The binder, an antibody Fv, covers an arginine-rich surface on a bacterial DUF4258 domain-containing protein. This surface spans helical turns near the N-terminus, the face of several strands and a loop near the C-terminus.

Target sequence: MKCSQYFLSTRQRPDRQAIALEWIEEVVDHPEHRLHQSDGRLRLWARVPQAEGRWLRVVLLEDGETVHNAFFDRSFRP

Starting antibody: VH: EVQLVESGGGLVQPGGSLRLSCAASGFDIDDYDMHWVRQAPGKGLEWLGEIDAYIGSTDYADSVKGRFTISADTSKNTAYLQMNSLRAEDTAVYYCARAMYTDEGETIGYWGQGTLVTVSS VL: DIQMTQSPSSLSASVGDRVTITCRASQDIYKNLAWYQQKPGKAPKLLIYSADTLESGVPSRFSGSGSGTDFTLTISSLQPEDFATYYCQQHLHPRATFGQGTKVEIK

Here is the predicted structure of the unmutated complex.
Amino acid sequence: MKCSQYFLSTRQRPDRQAIALEWIEEVVDHPEHRLHQSDGRLRLWARVPQAEGRWLRVVLLEDGETVHNAFFDRSFRP
Amino acid sequence: EVQLVESGGGLVQPGGSLRLSCAASGFDIDDYDMHWVRQAPGKGLEWLGEIDAYIGSTDYADSVKGRFTISADTSKNTAYLQMNSLRAEDTAVYYCARAMYTDEGETIGYWGQGTLVTVSS
Amino acid sequence: DIQMTQSPSSLSASVGDRVTITCRASQDIYKNLAWYQQKPGKAPKLLIYSADTLESGVPSRFSGSGSGTDFTLTISSLQPEDFATYYCQQHLHPRATFGQGTKVEIK
């Protein structure tokens, strides 16, 4: 899984360490929803069963494969 | 349309207490962090704290920690700021604000019009 | 806490001028910077987030740039309605911090 330097540096935050890399990989491999952004980035969403079914947003860079960010998105409505 | 309406401001004596309300419409406060920010007359913006109403967690600026409490009533879609042990330097316009999610994280995207709190003898 | 320092604290300019306001963070915040406009007696209004992304409905004469610690808000051709105070704000850390503001006065 390719990651941006931003993702690697912010992953040290306590609130980001709670999000397992395997959950991020699962969202990337099997997104339930996706949206292309006007800036070329890709937003992916899927529920995380290990986190009470919360929606995880994963942001990919323009190459469609580099993970830039991941966080639980309470605002998402499928 | 997203709307935030603060109320409950007014004149209060030093050492007193006051509760501000922030009535939200156009969204559920369960879905976004809510923030309180104040602005003393002629001064800049000062963040006071936030609440995640979904998990019930709060965080506070050091300047108000222990004196101010943020809460929410999701059934009324309303956030509250309880201010105790008020001081003259707490005189300000108080804003509530809603987070906005970005791909880098979240920022403050929507603001109410504010309510004035004056702490004076 | 992440400290935000704006420069200048105030400026005067004529309609049509190019105006530049700078903001410096005390640590690397990548592109986690927002700009707000506040007119007298009104709440702040979000102009720019993520350093260079224009909020919907914001005129194209506003632009943002920068990454890391140094950021710039530019108004390419100042209009009478741009008389306001401008604030930067870091959004890397949940405990938001604001610059002290830059008051823009129209000559």

All structures and binding effects here are computed, and none has been measured. Numbering runs sequentially along each chain rather than following an antibody scheme.

At the start, heavy-chain D33 and D52 form salt bridges with target R74, heavy-chain D103 and E104 reach the arginines on the strands, and the light chain meets target Y6 and R13. Each step edits the current lead, initially this antibody, and is compared with it.

## Step 1: CDR-H2, H3 and L3

Heavy-chain I55E/E106Q with light-chain L92F comes out far ahead in the prediction and becomes the current lead. Heavy-chain E55 forms a salt bridge with target R54, where isoleucine had no lasting contact, while Q106 only grazes target R74. Light-chain F92 keeps the backbone hydrogen bond to target R13 and lays its ring against Y6 and T10. Charge pairing and aromatic packing may both contribute.

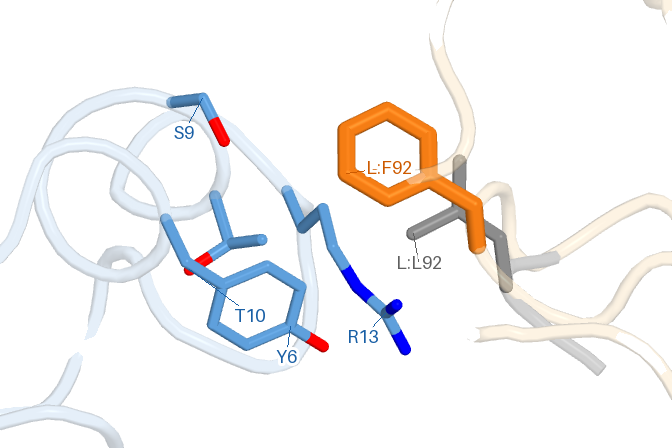
Light-chain L92F near target Y6, T10 and R13, with the old side chain gray, the new one orange and target residues blue. Here and below, any dashes link polar atoms that lie close in one sampled model; the description keeps to bonds found in a majority of the models.

## Step 2: CDR-H1, H2 and L1

Heavy-chain D31N/Y32W/Y54N with light-chain Y30G falls far behind in the prediction and is dropped. The variant cannot be placed reliably, so its contacts are unknown. The edits remove the charge paired with target R77 and the rings lying against R54 and Y6, while enlarging the ring beside S75.

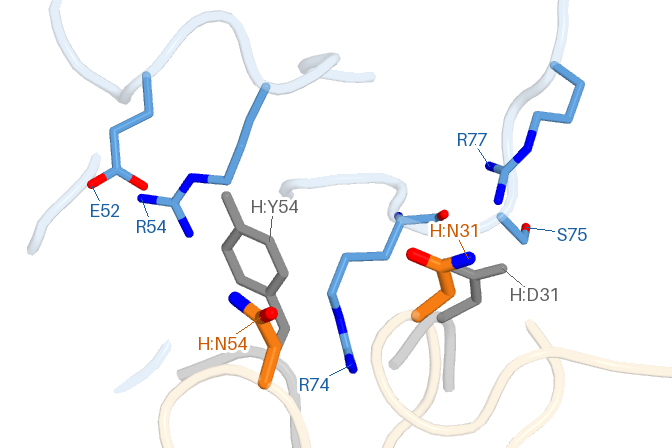
Heavy-chain D31N/Y54N, overlaid on the lead's pose, near target E52, R54, R74 and R77.

## Step 3: CDR-H1, H3 and L3

The prediction puts heavy-chain D30Q/E104N with light-chain F92M/P94Y far behind. Heavy-chain E104 bonded to target R41, H68, Y6 and N69; the shorter, neutral asparagine merely brushes them, a likely cost. Light-chain M92 loses target T10 and R13, though Y94 adds P14. The lead stands.

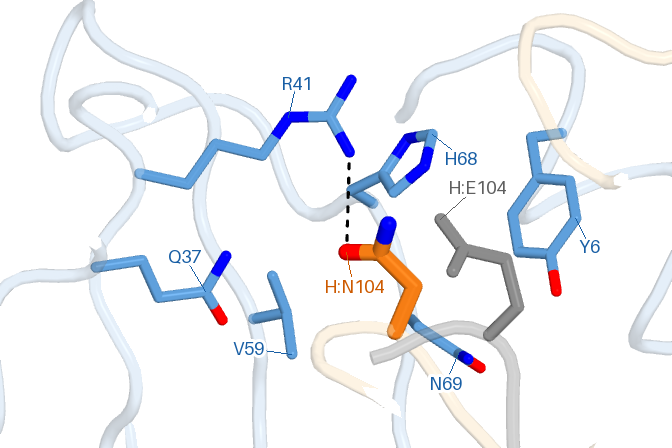
Heavy-chain E104N among target Y6, R41, H68 and N69.

## Step 4: CDR-L1

Light-chain Y30F/N32D comes out ahead in the prediction, and both edits are kept. F30 extends its packing from target Y6 and S9 to Q5. D32 holds the same hydrogen bond to target Y6, perhaps more firmly, since a carboxylate is a good partner for a tyrosine hydroxyl.

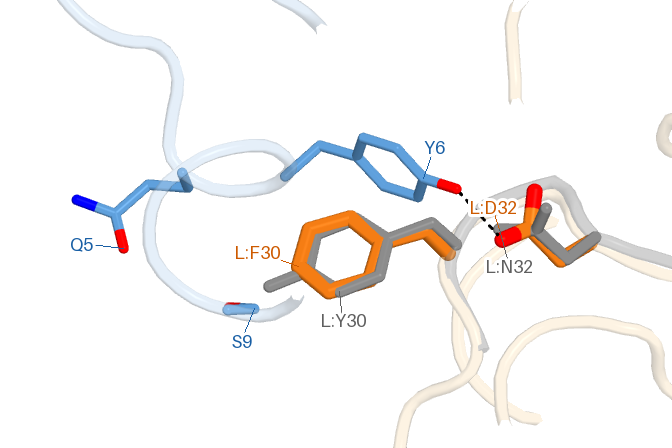
Light-chain Y30F/N32D beside target Q5, Y6 and S9.

## Step 5: CDR-H1, H3 and L3

With heavy-chain D33N/G105Q and light-chain F92P, the design lands far behind in the prediction and is discarded. No trustworthy pose emerges. Possible causes include neutralizing a partner of target R74, crowding the glycine site, and putting a rigid proline where the light-chain backbone bonds to target R13.

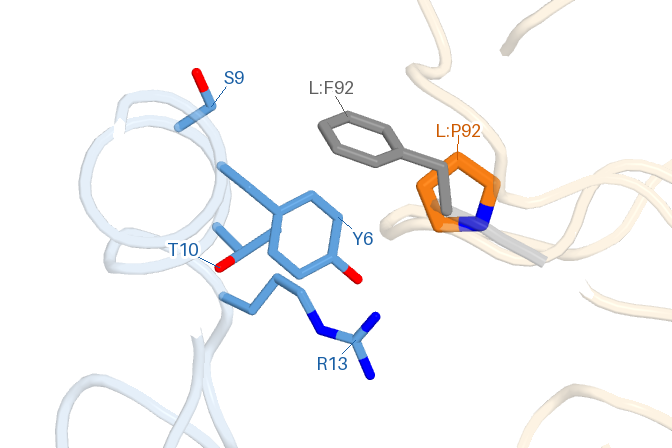
Light-chain F92P, overlaid on the lead's pose, near target Y6, T10 and R13.

## Step 6: CDR-H2, H3 and L1

Heavy-chain E55A/Q106E with light-chain F30Y/D32N finishes far behind in the prediction, leaving the lead unchanged. The salt bridge to target R54 and the packing against Q5 disappear, and heavy-chain Y101 loses some of its hold on target D73 and R74. This largely undoes earlier gains, without separating their shares.

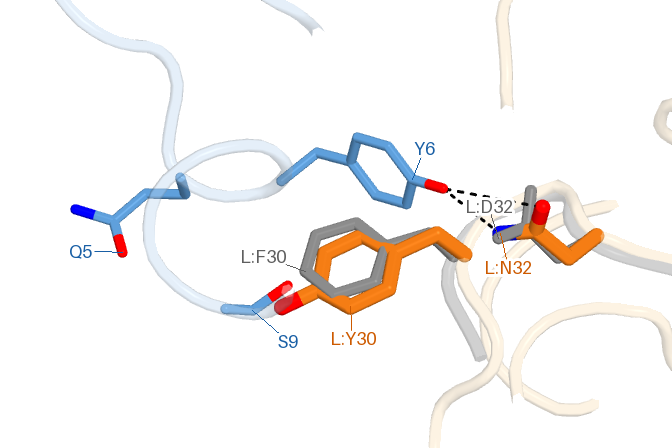
Light-chain F30Y/D32N beside target Q5, Y6 and S9.

## Step 7: CDR-H2 and L1

Heavy-chain Y54F with light-chain D32N comes out behind in the prediction and is set aside. Phenylalanine still rests against target R54 and R74 but lacks the hydroxyl that bonded to E52. Light-chain N32 keeps its contacts with target Y6, though losing its charge may also matter.

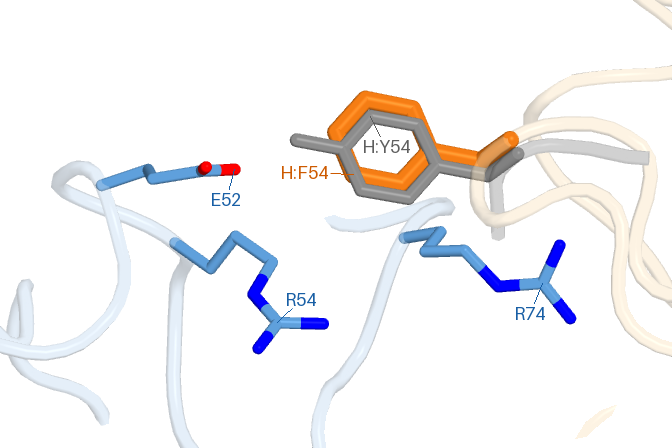
Heavy-chain Y54F near target E52, R54 and R74.

## Step 8: CDR-H1 and H3

In the prediction, heavy-chain Y32L/G105D ends up behind, so the lead stays. D105 gains salt bridges to target R13 and R16, but L32 loses target S75, and heavy-chain D103 loses its bridge to target R57. New charge pairs apparently cannot offset the disturbance to existing contacts.

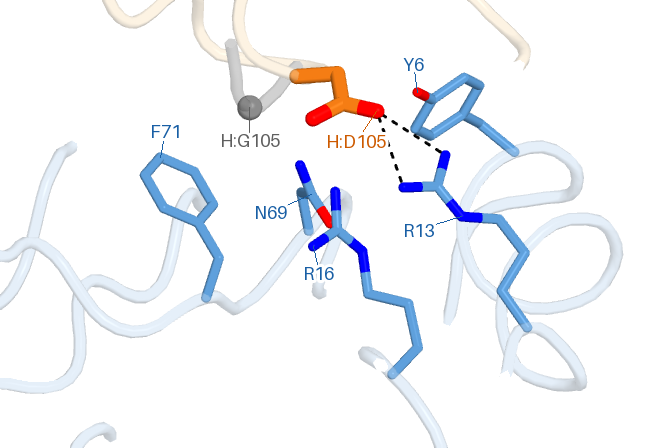
Heavy-chain G105D near target R13, R16, N69 and F71.

## Step 9: CDR-H1 and H3

Heavy-chain D30E/T102D/D103R/G105R comes out far behind in the prediction and is not kept. D102 takes over the salt bridges to target R43 and R57, but R103 gives up the aspartate's contacts, including target Q37, V59 and N69. Arginines at heavy-chain 103 and 105 probably suit this positive patch poorly.

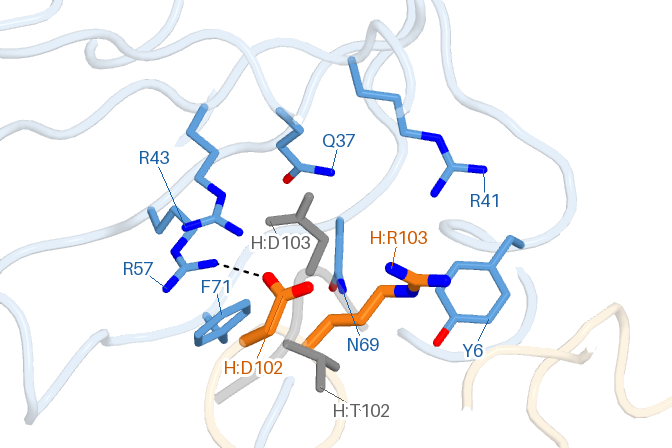
Heavy-chain T102D/D103R near target Q37, R41, R43 and R57.

## Step 10: CDR-H3

The prediction places heavy-chain Y101S/D103E behind, and neither edit is retained. Serine hydrogen-bonds to target S75 but loses the tyrosine's contacts with F71, D73 and R74. The longer glutamate pairs with target R41 instead of R43 and R57, and sits near the like-charged D39. Preserving charge does not preserve geometry.

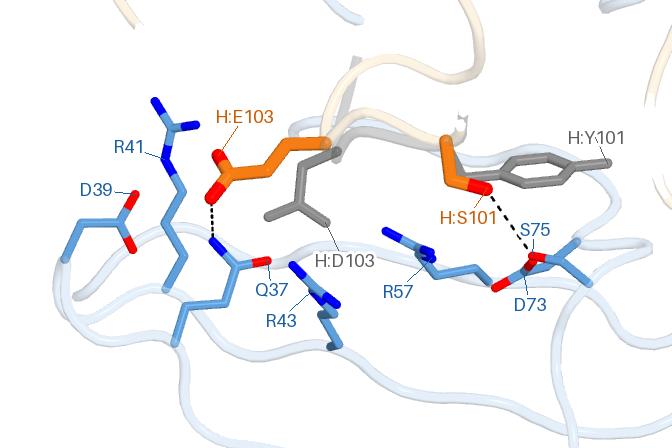
Heavy-chain Y101S/D103E near target D39, R41, R43, R57 and S75.

## Step 11: CDR-H2 and H3

Heavy-chain D52S/T102E/G105S falls far behind in the prediction and is dropped. Its binding mode is too uncertain to read. Serine at heavy-chain 52 cannot form the salt bridge to target R74, though either CDR-H3 edit could also be responsible.

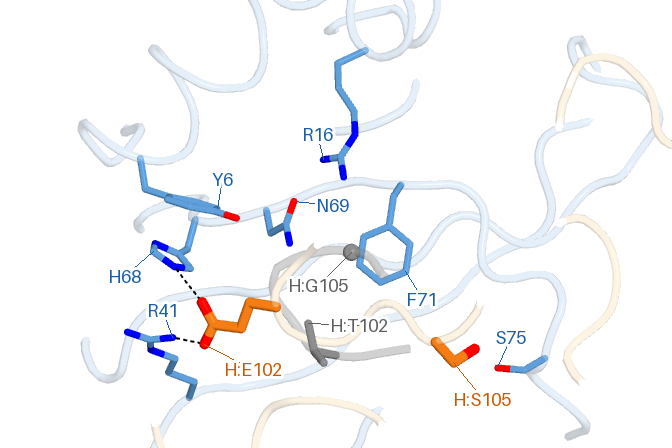
Heavy-chain T102E/G105S near target R16, N69 and F71.

## Step 12: CDR-H1 and H3

For heavy-chain Y32E/D103N, the predicted result is far behind, and the lead holds. E32 loses the packing against target S75. N103 resembles aspartate in shape but is left with only a hydrogen bond to target R43, suggesting that negative charge matters here.

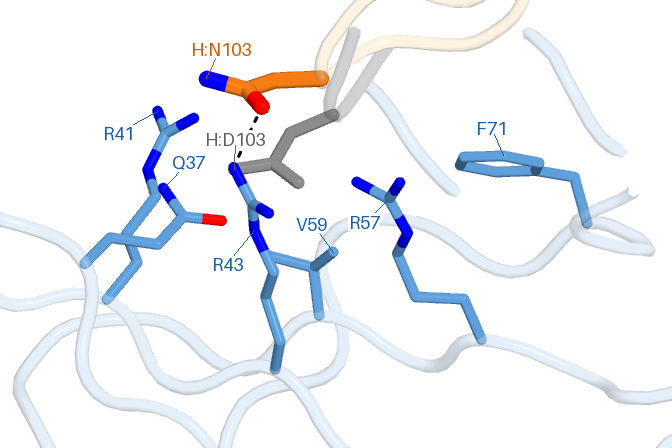
Heavy-chain D103N near target Q37, R43, R57 and V59.

## Step 13: CDR-H2, L1 and L3

Heavy-chain Y54F with light-chain F30Y/F92L comes out behind in the prediction and is set aside. The hydrogen bond to target E52 vanishes again. Light-chain Y30 gains a hydrogen bond to target S9 but loses Q5, and L92 no longer reaches target T10.

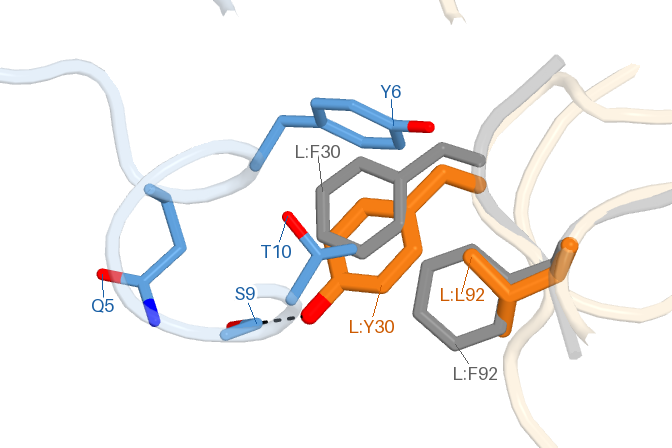
Light-chain F30Y/F92L beside target Q5, Y6, S9 and T10.

## Step 14: CDR-H3 and L3

The prediction leaves heavy-chain Y101W with light-chain F92V far behind, so both edits are discarded. The complex has no dependable arrangement. Tryptophan may fit the tyrosine's site beside target F71 and R74 poorly, and valine may be too short to cover Y6 and T10.

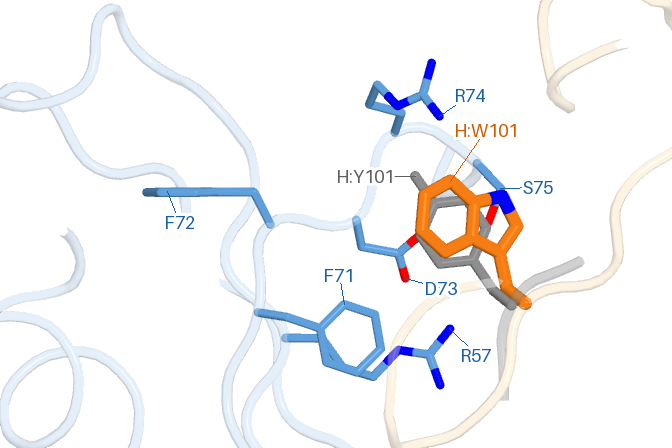
Heavy-chain Y101W near target F71, D73, R74 and S75.

## Step 15: CDR-H1, H3 and L2

Heavy-chain D30R/T102I/G109A with light-chain D52S moves ahead in the prediction and becomes the current lead. Heavy-chain R30 keeps the backbone hydrogen bond to target R74, I102 only skims target R57 and F71, and the other edited residues stay off the target. The contacts do not explain this gain.

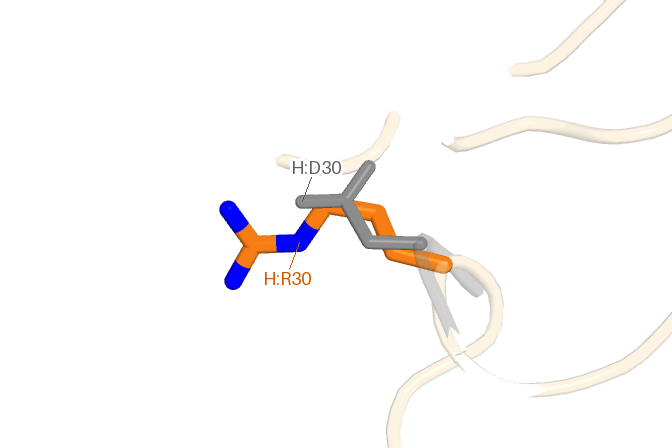
Heavy-chain D30R, with no target residue near enough to draw.

## Step 16: CDR-H3 and L3

Heavy-chain T107V with light-chain P94L comes out ahead in the prediction and is carried forward. Proline touched only target R13, whereas leucine also lies against P14 and D15. This wider packing is a plausible cause, though heavy-chain V107, without lasting target contact, could help indirectly.

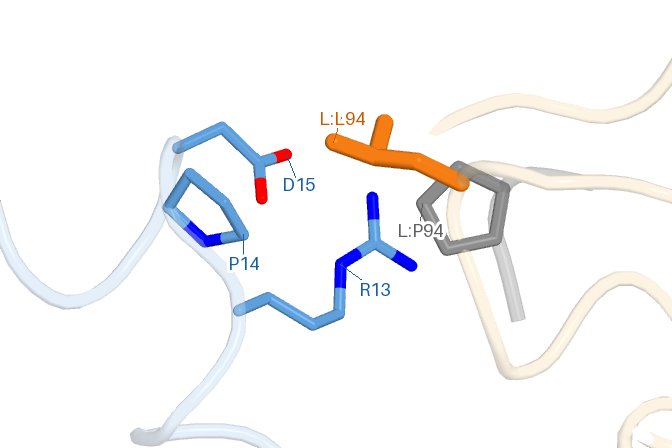
Light-chain P94L against target R13, P14 and D15.

## The resulting design

The step 16 design is the best overall, far ahead of the start in the prediction and with a confidently modelled interface. It carries heavy-chain D30R/I55E/T102I/E106Q/T107V/G109A and light-chain Y30F/N32D/D52S/L92F/P94L.

Final antibody: VH: EVQLVESGGGLVQPGGSLRLSCAASGFDIRDYDMHWVRQAPGKGLEWLGEIDAYEGSTDYADSVKGRFTISADTSKNTAYLQMNSLRAEDTAVYYCARAMYIDEGQVIAYWGQGTLVTVSS VL: DIQMTQSPSSLSASVGDRVTITCRASQDIFKDLAWYQQKPGKAPKLLIYSASTLESGVPSRFSGSGSGTDFTLTISSLQPEDFATYYCQQHFHLRATFGQGTKVEIK

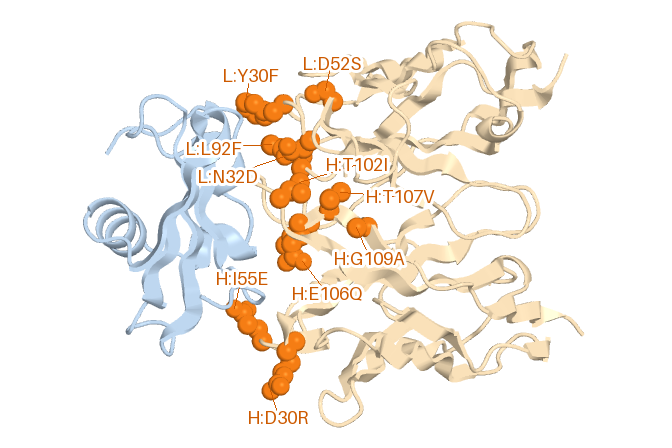
The final complex, with the target pale blue, the binder pale orange and side chains that differ from the start as orange spheres.

## What this target wants

Because edits came in groups, preferences at single positions are inferences. The predictions favor well-placed heavy-chain acids facing the target's arginines: D33 and D52 at R74, D31 at R77, E55 at R54, and D103 and E104 at R41 and R43. They also favor heavy-chain tyrosines at 32, 54 and 101, the latter two combining ring packing with hydrogen bonds.

On the light chain, the predictions favor phenylalanines at 30 and 92 around target Y6, an aspartate at 32 to bond with it, and leucine at 94 along target R13 to D15.

They disfavor neutralizing the heavy-chain acids, lengthening or reversing the charge of D103, replacing the interface tyrosines, or shrinking light-chain F92. Every variant that replaces heavy-chain G105 falls behind, even one that adds salt bridges, so extra charge is best placed where it leaves existing contacts intact.